# Side-chain changes in an antibody Fv against a DUF1090 family protein

The target, a DUF1090 family protein from Duganella lactea, has the sequence: MKKYLMYLFLVASVAPGLAQAQSRREMCMEKCTAEPGMLNTARQQAHDAKLKQLQDQKAAATDPQVKKQLAEQEEAELEKYQTAVEKVCKHICSAFPQ

The starting binder, an antibody Fv, has the sequence: VH: EVQLQESGAELMKPGASVKISCKATGYTDPALLFEWIKQRPGHSLEWIGEIMPALGLIYYNEKVKGKVTFTADASSNTAYMQLSSLTSEDSAVYYCARTEIRDIYWGQGTTLTVSS VL: DIELTQSPATLSVTPGDSVSLSCRASQSVSDYFHWYQQKSHESPRLLIKYTSTLESGIPSRFSGSGSGTDFTLSINSVETEDFGVYFCQQTSGQTVTFGGGTKLDIK

Modelled complex:
Amino acid sequence: MKKYLMYLFLVASVAPGLAQAQSRREMCMEKCTAEPGMLNTARQQAHDAKLKQLQDQKAAATDPQVKKQLAEQEEAELEKYQTAVEKVCKHICSAFPQ
Amino acid sequence: EVQLQESGAELMKPGASVKISCKATGYTDPALLFEWIKQRPGHSLEWIGEIMPALGLIYYNEKVKGKVTFTADASSNTAYMQLSSLTSEDSAVYYCARTEIRDIYWGQGTTLTVSS
Amino acid sequence: DIELTQSPATLSVTPGDSVSLSCRASQSVSDYFHWYQQKSHESPRLLIKYTSTLESGIPSRFSGSGSGTDFTLSINSVETEDFGVYFCQQTSGQTVTFGGGTKLDIK
């Protein structure tokens, strides 16, 4: 039984997506959200302090349930920070078209 | 009260290079976007490209790649455009502009004359 | 590139007339579409941003409209200071382009 016909049917995958030109706004958002110092000093300091507090508490905890709860709070703080940075960057990058 | 001040007029020979500056004052937004526009006498406006110094973002019109280089000093809110290998086709007024959603400001223009 | 075609190239009017200037794009564009006035020996002056938003300090006799490929600048009751060249601009595409201009002259 010749198997070359079966190979043709099995390789009918979608070609890798055509490379789309990244828009000027998309590139701005990518650079801005990766750039340190996009928040004002007070917000940055509050975030850094909260994150350090949670990390120190997690390192000191011995109960696995407590460690898990602190890890969840750490993740929530990181998400809150990312959201704040994205909001600032959306304002800055609105200078570029979509 | 944003103001854009461009460098003074230039008279250049073919084959030379020139660097035009654009200083923004009255604005402290770290995401200052500078646009560069060319206008030959009696012609329309031609977009050369743009630079956002705070993020190191640079875009050139494909038609000017190899002719033009953008640089900037984010701390002084100054953008620079260098034109190389000048020809008579480069004789034009060169504008810088700052583009934002609410406000667009234009510099006074820098007249470049390339003459044999 | 998205080509912008302005018509007419020249428009002769008497002060007090109302006029419309047309700009057509070679492809559909978003509302990132702007209008400028340029007088002899001056920098361009922004009139309308984002299709229809009047720039601060521009008289209310100016207005903008359109979508897709067809955009219009309207001037109600032209005044003598309105004579000059008007350019359209799109910033929707990968590159920024300008129209060829419409010269508004005294009839």

The modelled site on the target is largely helical. One stretch supplies Arg24, Arg25, Met27, Cys28, Lys31 and Cys32, and another Val88, His91, Ile92, Ser94 and Ala95, while loops add Ser23, Glu35, Gly37, Met38, Phe96 and Pro97. Binder residues are marked heavy or light, and numbering runs sequentially along each chain.

All structures and outcomes described here are computed predictions, not experimental findings. Each design is built from and compared with the reference, the best design so far. The first reference is the starting Fv, which has no reliably predicted position on the target.

## Design 1: heavy Leu55→Gln, heavy Tyr59→Phe, light Tyr32→Lys

Heavy Leu55→Gln, heavy Tyr59→Phe and light Tyr32→Lys are predicted to make the Fv bind worse. CDR-H2 gains an amide and loses a hydroxyl, while CDR-L1 trades a ring for a positive charge. Neither complex is placed reliably enough for contacts to explain the loss.

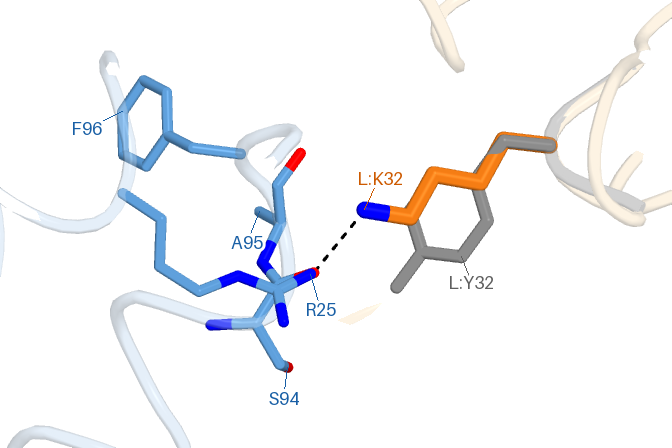
Light Tyr32→Lys, with the old side chain in gray overlaid on the new pose, the new one in orange, and target Arg25, Ser94, Ala95 and Phe96 in blue. The close-ups each come from a single predicted structure, whose polar contacts are dashed; the description keeps to bonds found in a majority of the models.

## Design 2: heavy Leu57→Pro, heavy Thr99→Ala, light Tyr32→Gln

Heavy Leu57→Pro, heavy Thr99→Ala and light Tyr32→Gln are expected to weaken binding. Proline constrains the CDR-H2 backbone, alanine removes a CDR-H3 hydroxyl, and glutamine replaces the CDR-L1 ring. With the pose uncertain, any of these could be responsible.

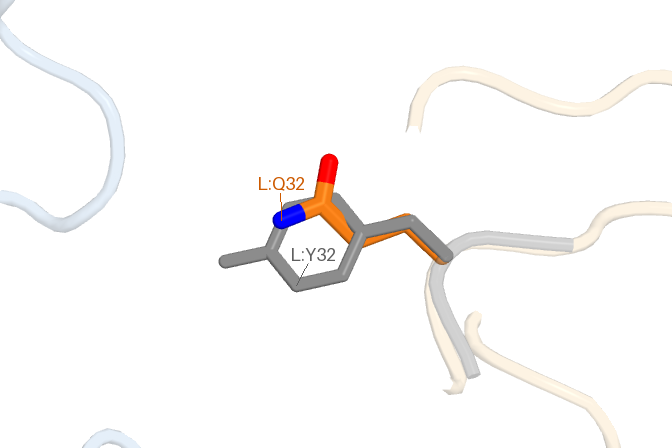
Light Tyr32→Gln in overlay, with no target residue near enough to draw.

## Design 3: heavy Thr28→Val, heavy Met52→Arg, light Thr51→Val

Computed against the reference, heavy Thr28→Val, heavy Met52→Arg and light Thr51→Val are negative for binding. The valines keep threonine's shape without its hydroxyl in CDR-H1 and CDR-L2, and arginine puts charge at a nonpolar CDR-H2 position. No dependable contacts separate these effects.

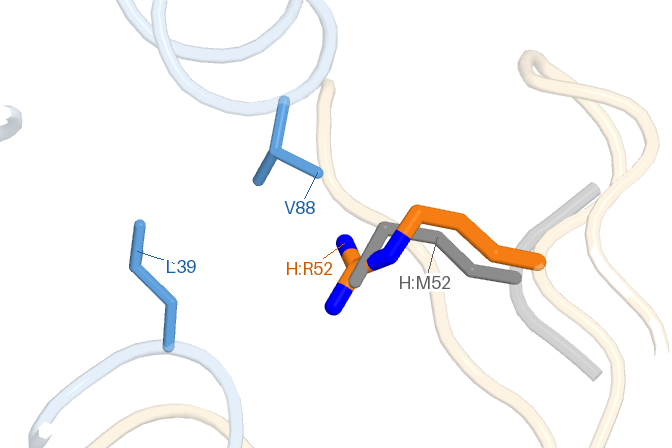
Heavy Met52→Arg in overlay, with target Leu39 and Val88.

## Design 4: heavy Glu50→Gln, heavy Leu55→Met, light Gln94→Leu

Heavy Glu50→Gln, heavy Leu55→Met and light Gln94→Leu yield a looser predicted binder. CDR-H2 loses a negative charge and gains a more flexible side chain, and CDR-L3 loses an amide. The lost polar chemistry may matter, but the pose remains unresolved.

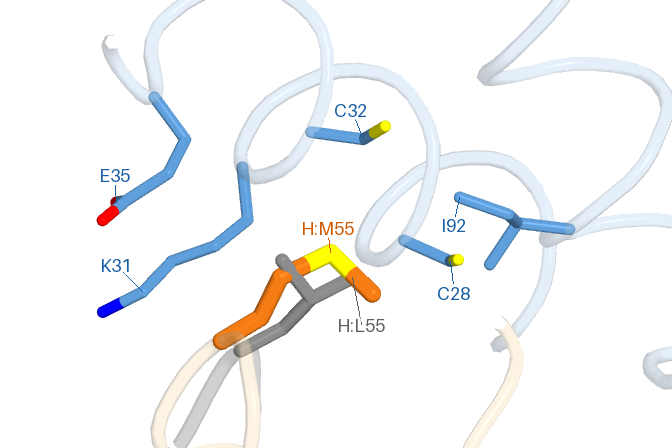
Heavy Leu55→Met with target Cys28, Lys31, Cys32, Glu35 and Ile92.

## Design 5: heavy Ala31→Leu, Leu55→His and Tyr59→Gly

It would seem that heavy Ala31→Leu, Leu55→His and Tyr59→Gly leave modelled affinity lower. CDR-H1 gains bulk, while CDR-H2 takes on a polar ring and loses an entire aromatic side chain. The binding geometry is too uncertain to assign a cause.

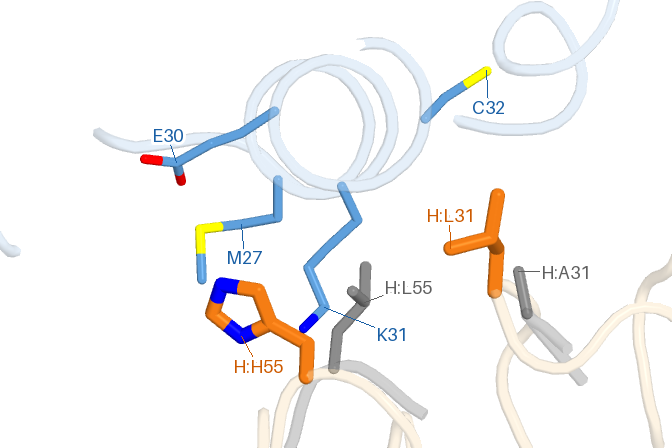
Heavy Leu55→His and Ala31→Leu in overlay, with target Met27, Glu30, Lys31 and Cys32.

## Design 6: light Gly93→Ser

With light Gly93→Ser, predicted affinity is roughly retained. CDR-L3 appears to tolerate a small polar side chain in place of flexible glycine, although the Fv still finds no settled position. The change is not carried forward.

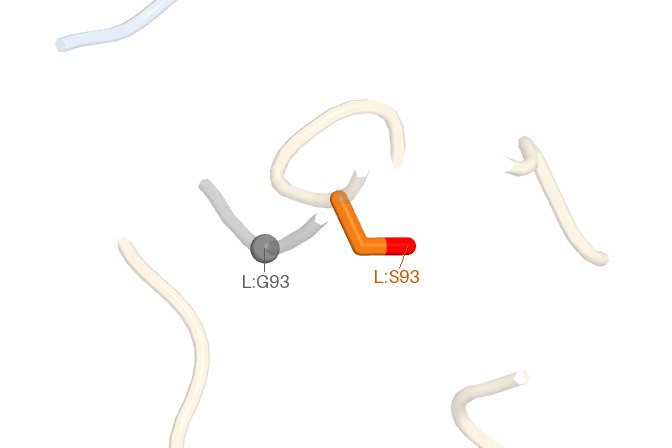
Light Gly93→Ser, with no target residue within drawing range.

## Design 7: light Ser92→Tyr

Light Ser92→Tyr is predicted to make the Fv bind much as before. A large aromatic ring offers CDR-L3 more packing surface, yet no trustworthy interface emerges, and the starting Fv remains the reference.

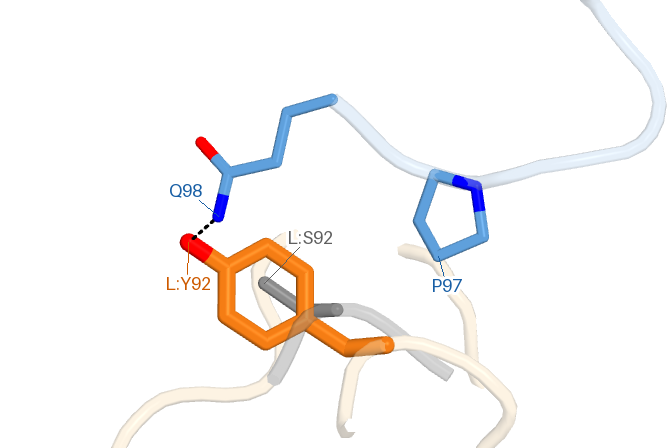
Light Ser92→Tyr with target Pro97 and Gln98.

## Design 8: heavy Leu33→Tyr, Leu57→Ala and Ile101→Leu

Heavy Leu33→Tyr, Leu57→Ala and Ile101→Leu are expected to weaken binding. Volume is added in CDR-H1, removed in CDR-H2 and reshaped in CDR-H3. Without a credible pose, the loss cannot be traced to one loop.

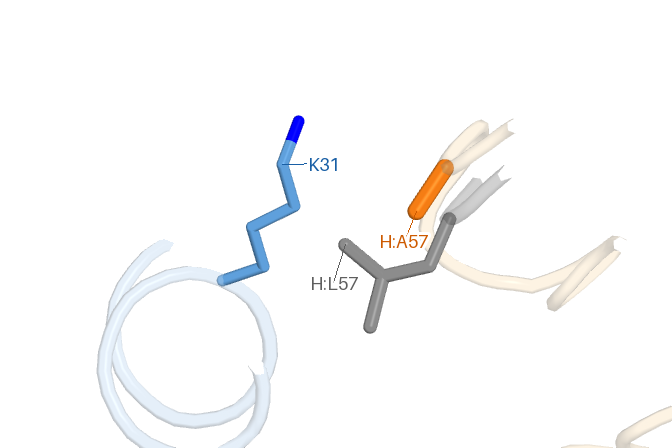
Heavy Leu57→Ala in overlay, with target Lys31.

## Design 9: heavy Leu33→Gln

The computed effect of heavy Leu33→Gln is negative for binding. Because the change stands alone, the loss belongs to this CDR-H1 position. Contacts are undetermined, but the two residues are similar in size, which suggests that the added polarity is unfavorable.

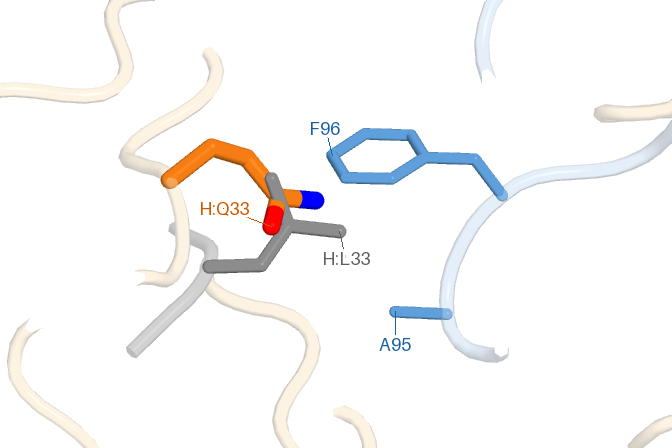
Heavy Leu33→Gln with target Ala95 and Phe96.

## Design 10: heavy Leu55→Gln

Heavy Leu55→Gln, applied alone, yields a looser predicted binder. This part of design 1 is therefore unfavorable by itself, though that does not clear its two companions. A preference for leucine's branched, nonpolar shape is plausible, but neither model offers firm contacts to confirm it.

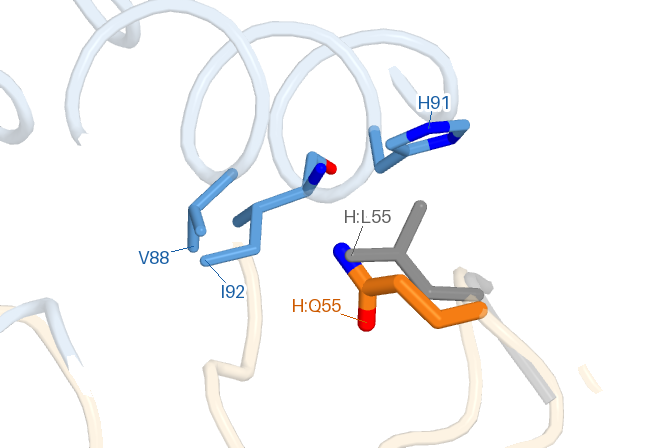
Heavy Leu55→Gln in overlay, with target Val88, His91 and Ile92.

## Design 11: heavy Glu50→Ile, heavy Leu57→Trp, light Tyr32→Glu

Heavy Glu50→Ile, heavy Leu57→Trp and light Tyr32→Glu appear to leave computed affinity lower. CDR-H2 becomes bulkier and loses an acid, while CDR-L1 gains one. All three replacements of light Tyr32 so far accompany losses, but always alongside other changes and without interpretable contacts.

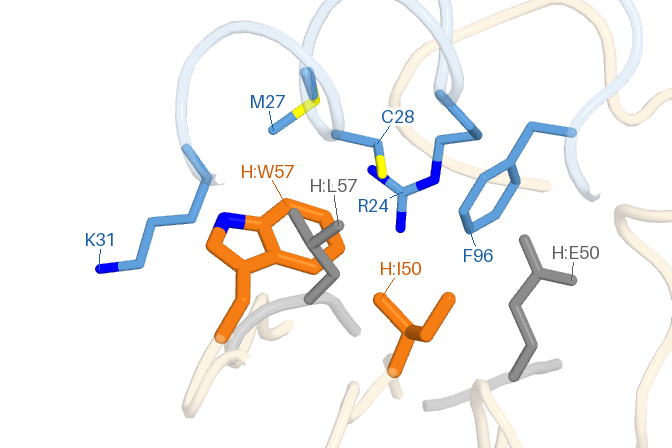
Heavy Leu57→Trp and Glu50→Ile with target Arg24, Met27, Cys28, Lys31 and Phe96.

## Design 12: heavy Ala31→Met, Leu55→Gln and Leu57→Trp

With heavy Ala31→Met, Leu55→Gln and Leu57→Trp, predicted affinity is diminished. The placement is again uncertain. The glutamine is unfavorable alone, and two larger hydrophobic side chains evidently fail to compensate for it.

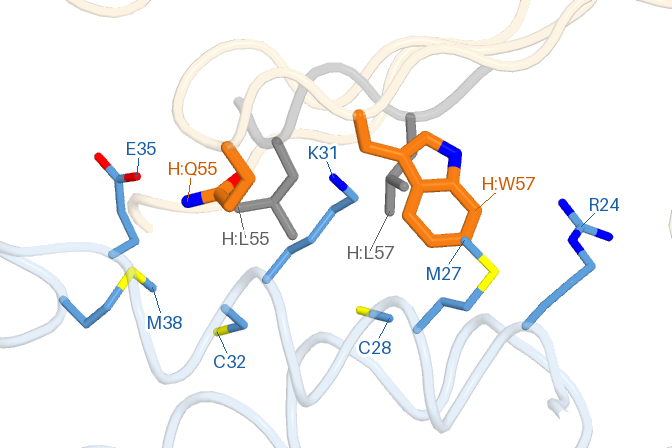
Heavy Leu57→Trp and Leu55→Gln with target residues including Met27, Cys28, Lys31 and Glu35.

## Design 13: heavy Leu57→Tyr

Heavy Leu57→Tyr is predicted to make the Fv bind about as well as the reference. Whereas the leucine has no assignable partners, the tyrosine lies against target Met27, Lys31 and Phe96. Their hydrocarbon surfaces can accommodate a ring, but this packing brings no clear advantage, and leucine is kept.

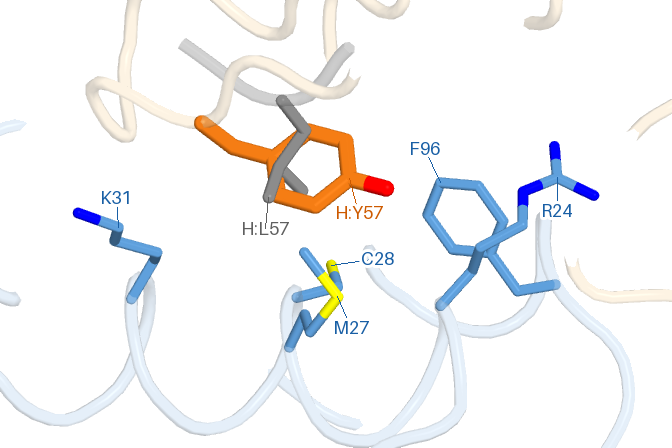
Heavy Leu57→Tyr with target Arg24, Met27, Cys28, Lys31 and Phe96.

## Design 14: heavy Leu33→Phe, Leu55→Pro and Ile101→Arg

Heavy Leu33→Phe, Leu55→Pro and Ile101→Arg are expected to weaken binding. Two leucines already shown to be sensitive are replaced, and CDR-H3 receives a long, charged side chain. Each is a possible cause, and no reliable complex distinguishes among them.

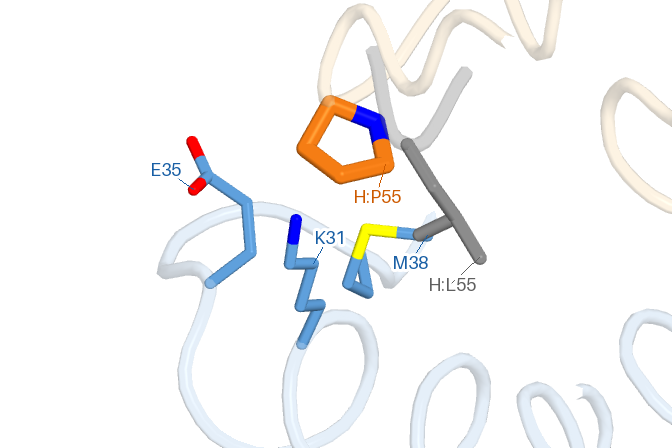
Heavy Leu55→Pro in overlay, with target Lys31, Glu35 and Met38.

## Design 15: heavy Ile101→Gly

Computed against the reference, heavy Ile101→Gly is strongly positive for binding, and this design becomes the new reference. The Fv, poorly placed with isoleucine, now adopts a defined pose in which the CDR-H3 glycine only grazes target His91, Ile92, Ser94 and Ala95.

Such faint contact is unlikely to supply so large a gain directly. More probably, the branched isoleucine obstructs the approach to this target helix, or glycine permits a loop conformation that other residues resist. Both readings fit the losses with leucine and arginine here, although those designs carry other changes. In the new pose, heavy Glu50 forms a salt bridge with target Arg24, and heavy Asp29 hydrogen-bonds to target His91.

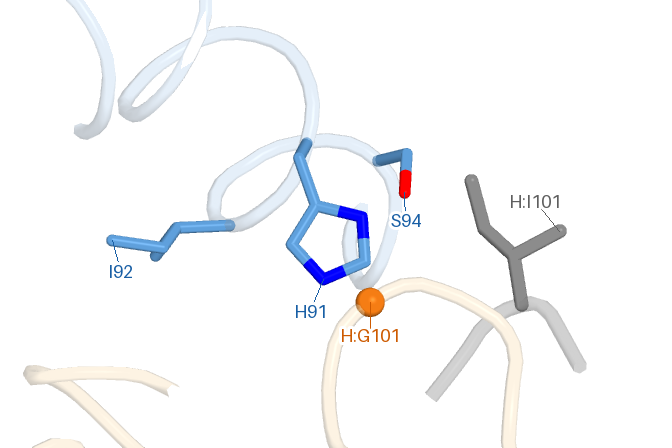
Heavy Ile101→Gly in overlay, with target His91, Ile92 and Ser94.

## Design 16: heavy Asp29→Ser, heavy Glu50→Asp, light Gly93→Ser

Heavy Asp29→Ser, heavy Glu50→Asp and light Gly93→Ser yield a tighter predicted binder, and all three join heavy Gly101 in the reference.

In CDR-H1, heavy Asp29 hydrogen-bonds to target His91 and rests against Ile92, whereas serine merely brushes Ile92. In CDR-H2, heavy Asp50 keeps the salt bridge to target Arg24 with a side chain one methylene shorter. In CDR-L3, the backbone hydrogen bond from light Gly93 to target Arg24 disappears, and the serine skims target Pro97. Elsewhere, light Gln94 gains packing against target Arg24, and heavy Leu57 loses contact with target Phe96.

These exchanges do not obviously explain an improvement. The shorter acid may seat target Arg24 more favorably between the two chains, but no single change can be credited. Light Gly93→Ser is neutral in design 6, though on a different background.

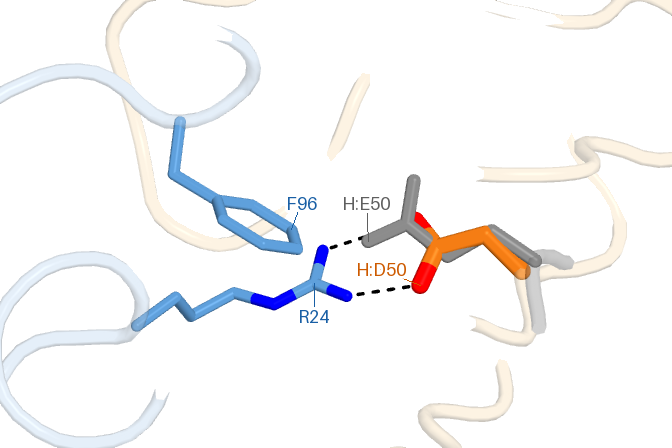
Heavy Glu50→Asp with target Arg24 and Phe96.

## Design 17: heavy Pro30→Met, heavy Asp50→Trp, light Tyr32→Arg

Heavy Pro30→Met, heavy Asp50→Trp and light Tyr32→Arg leave modelled affinity far lower, and the reference stands. In that reference, heavy Pro30 sits against target Met38 and Ile92, and heavy Asp50 pairs with target Arg24. Light Tyr32 hydrogen-bonds to target Arg25 and the Ser94 backbone while lying against Phe96 and Pro97.

After the changes, the defined pose is lost. Tryptophan cannot form the salt bridge, and arginine would bring like charge toward target Arg25, so a poorer electrostatic match is likely. Removing the proline may also loosen CDR-H1, but the contributions cannot be separated.

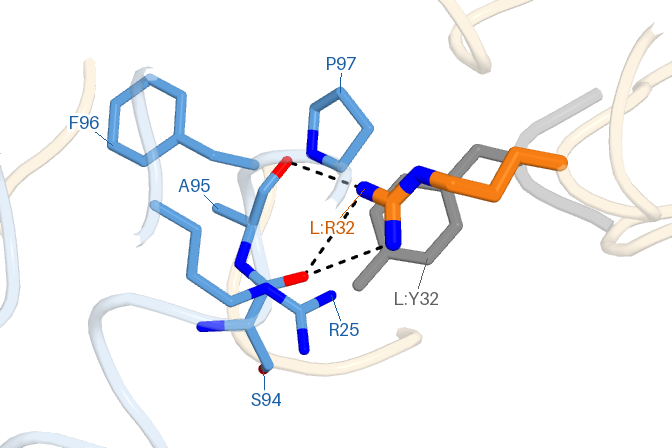
Light Tyr32→Arg with target Arg25, Ser94, Ala95, Phe96 and Pro97.

## The resulting Fv and the preferences of the site

Design 16 is the best overall, carrying heavy Asp29→Ser, Glu50→Asp and Ile101→Gly with light Gly93→Ser. It is predicted to bind far better than the starting Fv, although its interface is modelled with only moderate confidence.

Its sequence is: VH: EVQLQESGAELMKPGASVKISCKATGYTSPALLFEWIKQRPGHSLEWIGDIMPALGLIYYNEKVKGKVTFTADASSNTAYMQLSSLTSEDSAVYYCARTEGRDIYWGQGTTLTVSS VL: DIELTQSPATLSVTPGDSVSLSCRASQSVSDYFHWYQQKSHESPRLLIKYTSTLESGIPSRFSGSGSGTDFTLSINSVETEDFGVYFCQQTSSQTVTFGGGTKLDIK

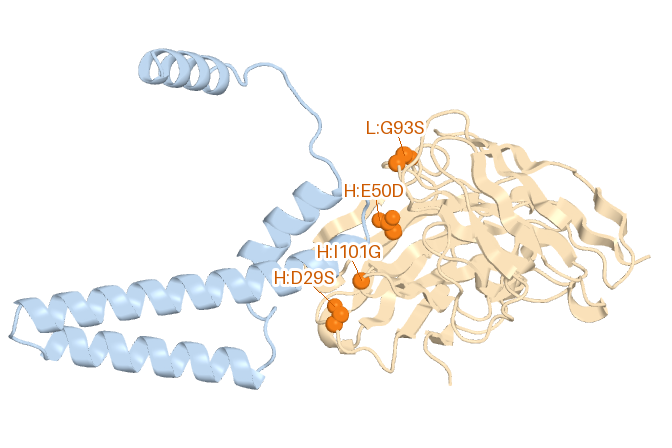
The whole final complex, with the target pale blue, the binder pale orange, and side chains that differ from the start as orange spheres.

The predictions favor a nonpolar heavy-chain surface over the target's hydrophobic residues. Heavy Pro30, Ala31 and Met52 gather on target Ile92, heavy Leu33 and Met52 meet target Phe96, and heavy Thr99 rests on target Ala95. Along the other helical stretch, heavy Leu55 covers target Lys31, Cys32 and the adjoining Glu35, while heavy Leu57 covers target Met27, Cys28 and Lys31. Leucine is preferred to glutamine at heavy 33 and 55, and heavy 57 tolerates tyrosine in the starting background.

Around the target's arginines, the predictions favor polar partners. Target Arg24 is met by an acid at heavy 50, packing from heavy Tyr59, and light Gln94, which also hydrogen-bonds to its backbone. Tyrosine at light 32 both bonds to target Arg25 and packs against Phe96 and Pro97. These preferences rest on modelled contacts and combined changes, so they are less firmly established.

The clearest predicted gain comes from glycine at heavy 101, apparently because the target helix needs room. The predictions accordingly favor avoiding bulk there, polar replacements for heavy Leu33 and Leu55, and combinations that remove the acid at heavy 50 or the tyrosine at light 32.